# A minibinder against a SinR-like protein

Our target is a SinR-like protein, or possibly one domain of it. The site is a patch of beta strands bordered by loops and helices, with a mix of aromatic, aliphatic and polar side chains.

Target sequence: MSVYAITYDLKKPNQDYDDLNEKIKSLGAYSKRFDSFWLVDSSLSASEIRDKLKKEIDSDDSLLVIETKKHWASFNLAEGACKWLKSESRTF

Starting binder: QQEQDFSPEEMLRIFIQTMVPAAMSDPERRQRRMAMMQAEMQEVKRAAAGESSPEAREALWAALFRRMKRRFWRYLAEEAAEEERRRSQ

The binder has 89 residues and approaches the site with its N-terminal loop and its first and third helices. Every structure and binding effect we discuss is inferred by computation, and none is measured. At each step we compare a variant with the baseline, the best design so far.

## The hydrophobic face of helix 1

Step 1 is L12K/I14Y, which is predicted to impair binding severely. In the baseline, the binder's Leu12 rests on the target's Phe34, and Ile14 lies against the target's Phe37, Leu39 and Leu85. The variant cannot be placed reliably, so we have no new contacts to read. A charge beside a phenyl ring and a bulky tyrosine in a snug space are both plausible causes. We keep neither mutation.

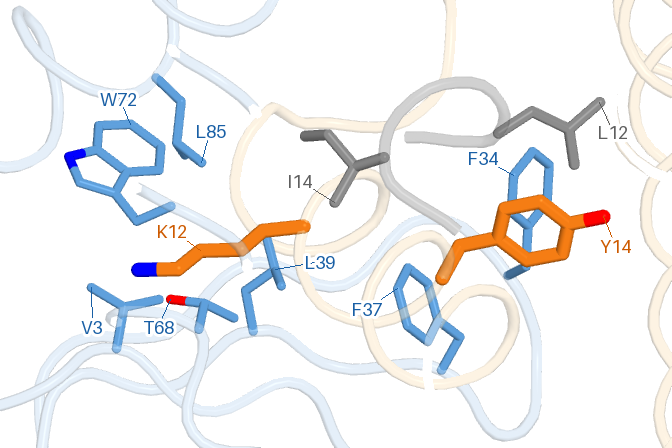
I14Y/L12K is overlaid on the earlier pose near Phe34, Phe37 and Leu39, with old side chains gray, new ones orange and target residues blue. Here and below, any dashes link polar atoms that lie close in one sampled model; the description keeps to bonds found in a majority of the models.

In step 2, M11T/W73I scores below the baseline. The binder's Met11 reaches the target's Ser31, Arg33, Phe34, Phe37 and Leu39, and the shorter threonine gives up Ser31 and Leu39. On helix 3, Trp73 covers the target's Thr7, Tyr8, Asp9 and Ser62, while isoleucine finds no lasting contact. The binder's Lys69 gains hydrogen bonds, but these apparently cannot offset the lost packing. The baseline stays.

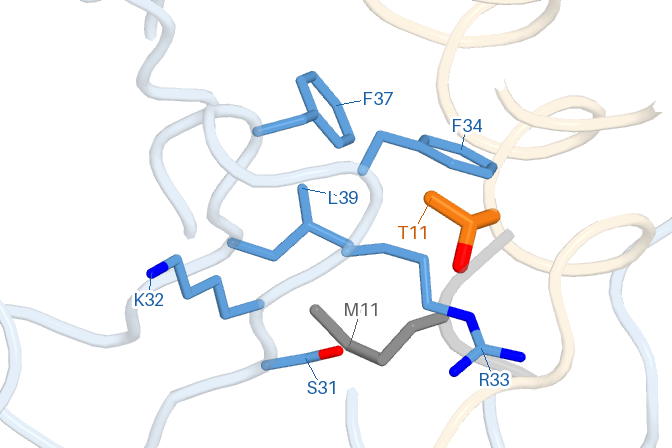
M11T is shown with the target's Ser31, Arg33, Phe34, Phe37 and Leu39.

Step 3, I14V, scores level with the baseline. Valine keeps the target's Phe37 and Leu39 and trades Leu85 for Trp72 and Leu77. A slightly smaller branched side chain seems to suit this hydrophobic spot equally well, and with no gain, Ile14 remains.

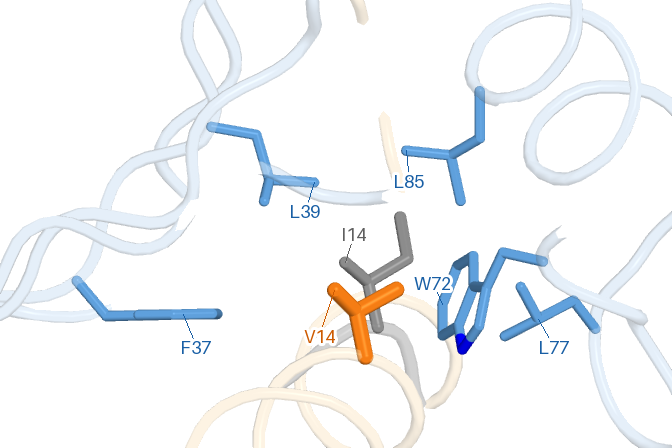
I14V is shown with the target's Phe37, Leu39, Trp72, Leu77 and Leu85.

## Around the target's aromatic residues

For step 4, F6E/F65A, the prediction is weaker binding. Glutamate at loop position 6 keeps the contact with the target's Ser31 and the backbone hydrogen bond to Arg33, but loses Trp84. On helix 3, Phe65 touches both Phe34 and Phe37 of the target, whereas alanine reaches only Phe34. The pose also shifts. Either loss of ring packing could be responsible, and both mutations are dropped.

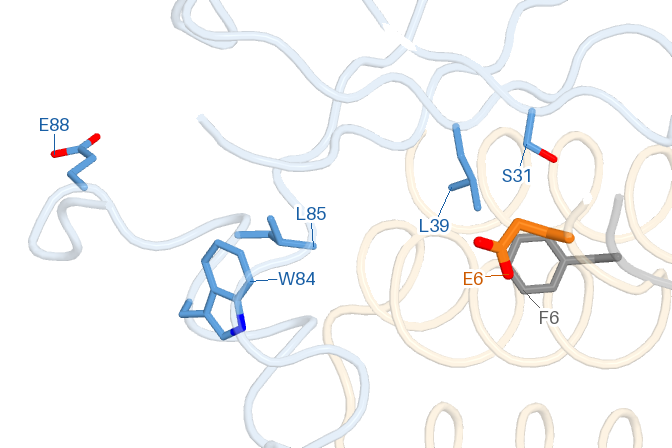
F6E is shown with the target's Ser31, Leu39 and Trp84.

E3R/F15Y, step 5, leaves predicted binding about where it was. Loop position 3 lies against the target's Tyr30 with either charge, probably through the aliphatic part of its side chain. On helix 1, tyrosine preserves the ring that Phe15 sets against the target's Phe37. The baseline is unchanged.

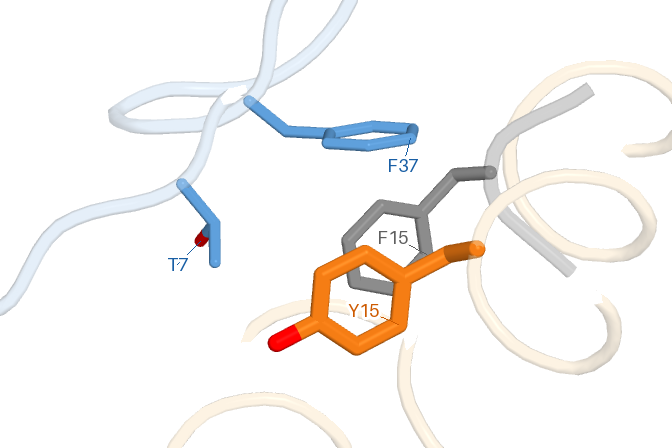
F15Y is shown with the target's Thr7 and Phe37.

Step 6 brings E10D/M19F, which scores on a par with the baseline. On helix 1, Glu10 hydrogen-bonds to the target's Trp84 and leans against it, and the shorter aspartate does neither. Phenylalanine at 19 covers the same strand residues as methionine: the target's Ala5, Ile6, Thr7, Phe37, Leu64 and Ile66. The pair could hide a gain and a loss that cancel, and it is not carried forward.

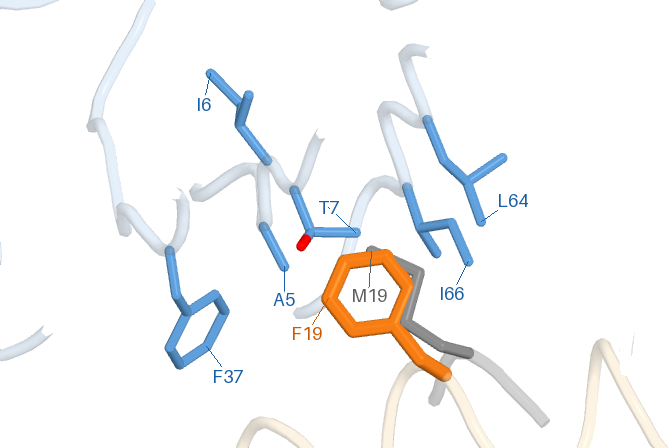
M19F, from the pair E10D/M19F, is shown with the target's Ala5, Thr7, Phe37, Leu64 and Ile66.

With step 7, E3K/F65L, the design scores below the baseline. Lysine at 3 still meets the target's Tyr30, but leucine at 65 holds Phe34 and loses Phe37, as alanine did. Since the variant with arginine at 3 was tolerated, suspicion falls on position 65, though that mutation is not tested alone. We keep Glu3 and Phe65.

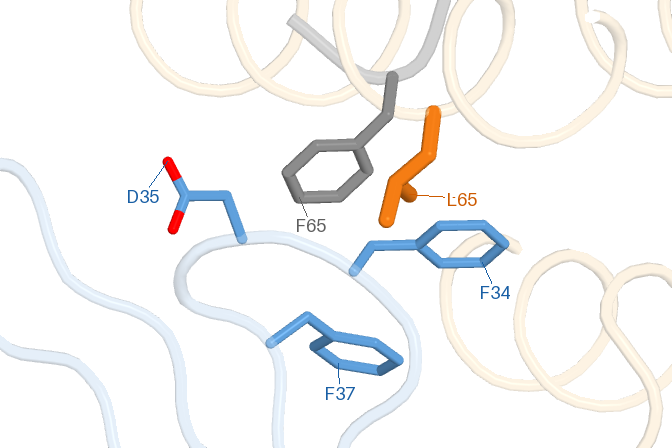
F65L is shown with the target's Phe34, Asp35 and Phe37.

## The strands and the loop beside them

Step 8 takes M19F alone, and predicted binding is essentially unchanged. The ring again covers methionine's patch. As in step 6, the binder's Asp5 gains a salt bridge to the target's Arg33, Phe15 reaches Thr7, and Thr18 reaches Ile66, with no net benefit. The patch seems to accept either large hydrophobic residue, and the comparison suggests that E10D cost little. Met19 stays.

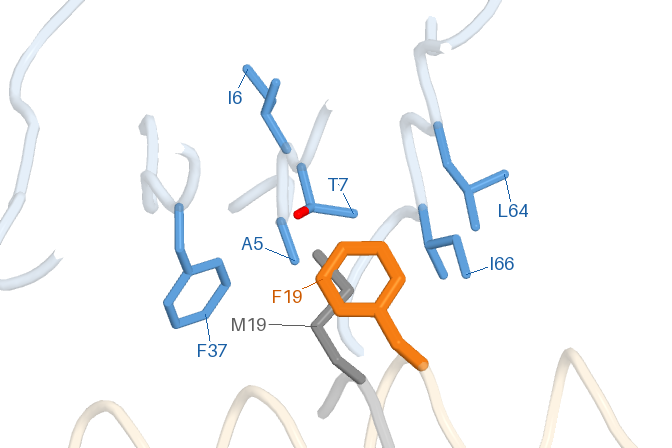
M19F on its own is shown with the target's Ala5, Ile6, Thr7, Phe37, Leu64 and Ile66.

E58I, in step 9, scores about the same as the baseline. Glu58 on helix 3 forms a salt bridge with the target's Arg33, and isoleucine makes no stable contact in its place. A salt bridge open to water often adds little, because both charges are well solvated when apart, and that may be the case here. The baseline stands.

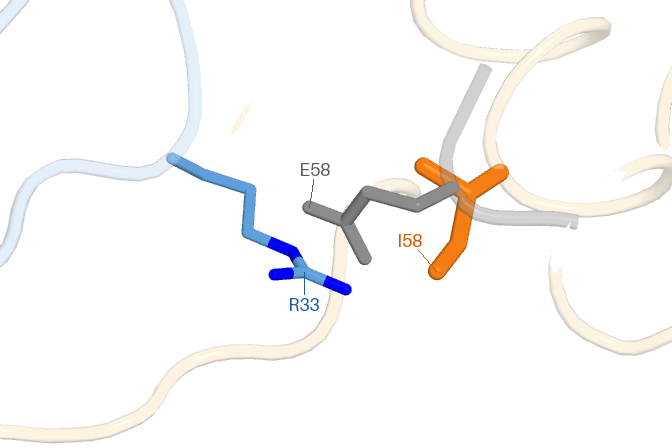
E58I is shown with the target's Arg33.

Step 10, F6H/F15L, is predicted to impair binding. Histidine at 6 hydrogen-bonds to the target's Ser31, but loses Trp84 and the backbone bond to Arg33. Leucine at 15 still touches the target's Phe37, though without an aromatic ring. This pair alone cannot tell us which mutation matters, and we keep neither.

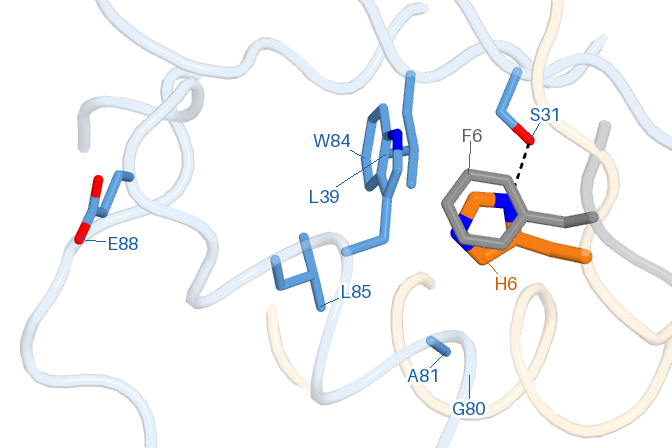
F6H is shown with the target's Ser31, Leu39 and Trp84.

## Helix 1 across the strands

In step 11, F15E falls far below the baseline. Glutamate still touches the target's Phe37, but the binder's Met11 loses Ser31, and Met19 loses Ala5 and Ile6. The likely cost is a carboxylate stripped of water in a hydrophobic region, with the neighbors loosened as well. Phe15 is retained.

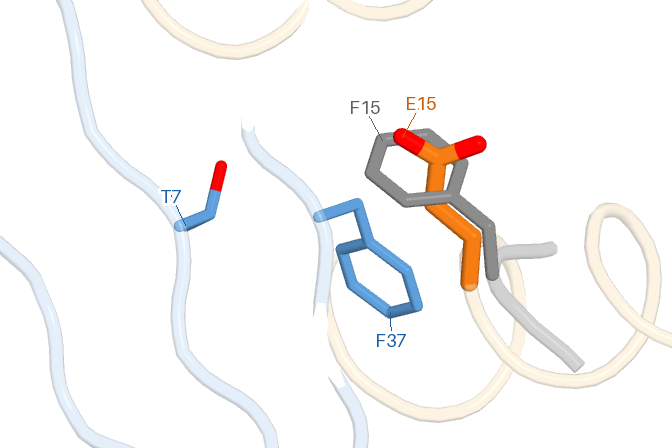
F15E is shown with the target's Thr7 and Phe37.

Step 12 isolates F15L, which scores below the baseline. Leucine keeps the target's Phe37, while the binder's Met11 loses Phe34 and Met19 loses Ile6. This mutation could therefore account for step 10 by itself. With tyrosine tolerated, leucine unfavorable and glutamate much more so, we infer that position 15 needs a flat aromatic ring, and phenylalanine stays.

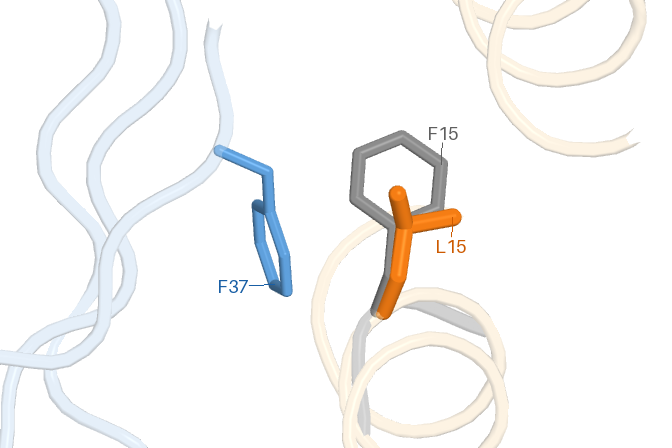
F15L is shown with the target's Phe37, with the old binder overlaid on the new pose.

Q17E/T18V, step 13, is predicted to improve binding. The binder's Gln17 only grazes the target's His71 and Ala81, and glutamate has no lasting partner. Thr18 likewise only brushes the target, but valine settles against Ile66 and Thr68. Replacing a hydroxyl with a methyl plausibly suits that surface, although the pair does not isolate the effect. Meanwhile the binder's Gln4 reaches the target's Trp72, and Asp5 pairs with Arg33. Both mutations enter the baseline.

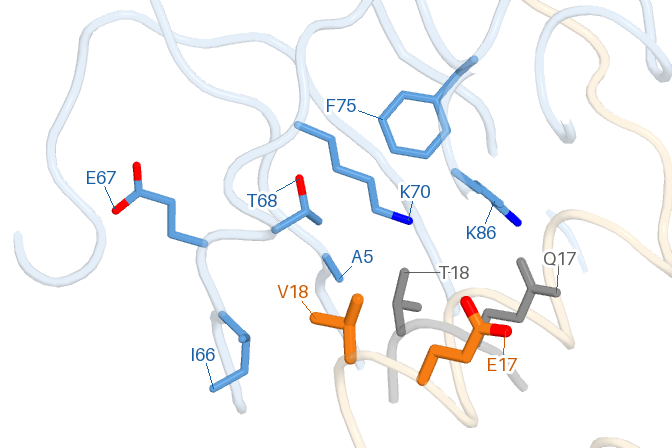
T18V/Q17E is shown with the target's Ala5, Ile66, Thr68 and Phe75.

## Helix 3 at the strand edge

Step 14 is K69H, and it scores above the baseline. The binder's Lys69 at this stage hydrogen-bonds to the target's Ser36 and the backbone of Tyr8. Histidine keeps the Tyr8 bond and exchanges Ser36 for Thr7, while the binder's Met11 regains Phe34. A compact ring may hold these bonds at less cost than a flexible, charged lysine. His69 is carried forward.

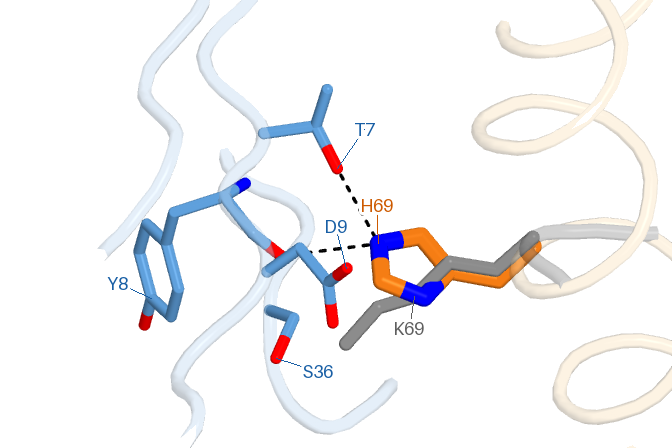
K69H is shown with the target's Thr7, Tyr8, Asp9 and Ser36.

## The N-terminal loop

For F6L/E43A, step 15, the prediction is improved binding. In the current baseline, Phe6 touches the target's Ser31, Leu39, Ala81 and Trp84, with a backbone bond to Arg33. Leucine keeps only Ser31 and Trp84. Elsewhere, the binder's Gln4 gains packing on Tyr30, and Trp61 on Phe34. Position 43, on helix 2, has no stable target contact before or after, though alanine might steady that helix. The contacts do not clearly explain the gain, and we carry both mutations forward.

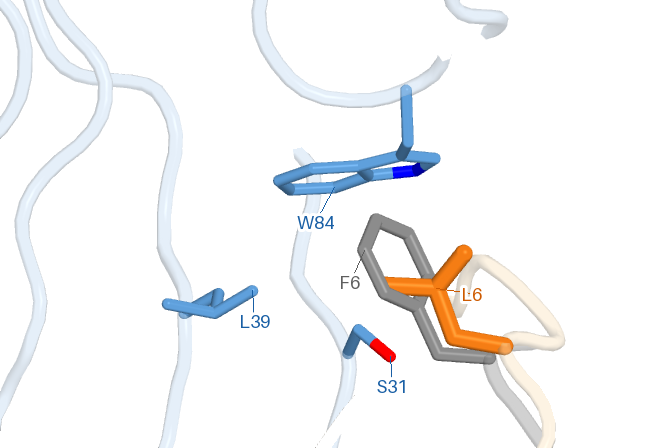
F6L is shown with the target's Ser31, Leu39 and Trp84, with the old binder overlaid on the new pose.

Step 16, Q1N, scores even with the baseline. The binder's Gln1 lies along the target's Lys25, Ser26 and Gly28. Asparagine keeps Gly28 and hydrogen-bonds to the backbone of Lys25 and Ser26. At a mobile chain end, such bonds may only replace those made with water. Gln1 remains.

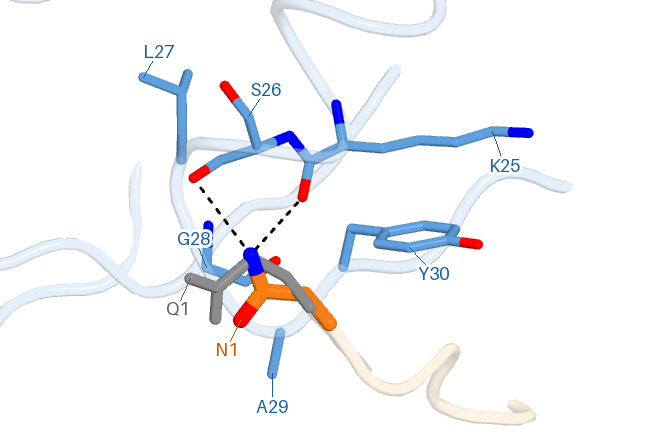
Q1N is shown with the target's Lys25, Ser26 and Gly28, with the old binder overlaid on the new pose.

## What this target wants

The best design comes from step 15 and carries F6L/Q17E/T18V/E43A/K69H. It scores far above the starting binder, and its interface is predicted with confidence.

Final binder: QQEQDLSPEEMLRIFIEVMVPAAMSDPERRQRRMAMMQAEMQAVKRAAAGESSPEAREALWAALFRRMHRRFWRYLAEEAAEEERRRSQ

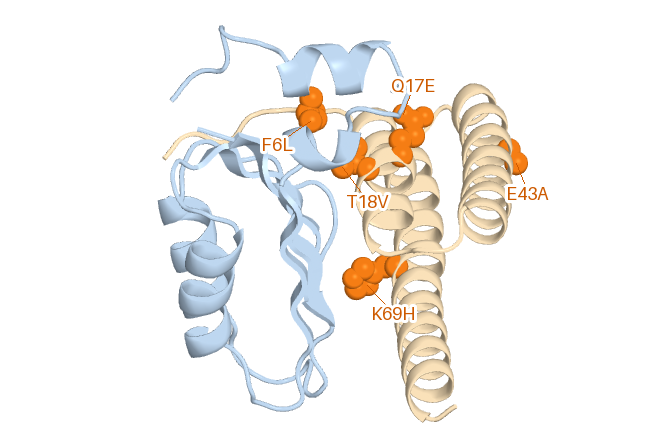
The final complex shows the target in pale blue and the binder in pale orange, with side chains that differ from the start as orange spheres.

The predictions favor a hydrophobic core built around the target's Phe34 and Phe37. The clearest requirement is an aromatic ring at binder position 15. Position 19 accepts methionine or phenylalanine, and position 14 isoleucine or valine. Evidence from paired mutations also supports a long Met11, a hydrophobic Leu12, valine at 18, and the large rings of Phe65 and Trp73.

Around that core, the models favor histidine at 69, bonded to the target's Thr7 and Tyr8 backbone. The binder's loop runs along the target's Tyr30 through backbone hydrogen bonds from Gln2 and Gln4, and a nonpolar residue at 6 keeps it in touch with Trp84. The polar contacts at binder positions 1, 10 and 58 appear to matter little.

What the predictions disfavor most clearly is a charge or an aliphatic side chain at 15. They also caution against combining lysine at 12 with tyrosine at 14, and against shrinking the side chains at 11, 65 and 73.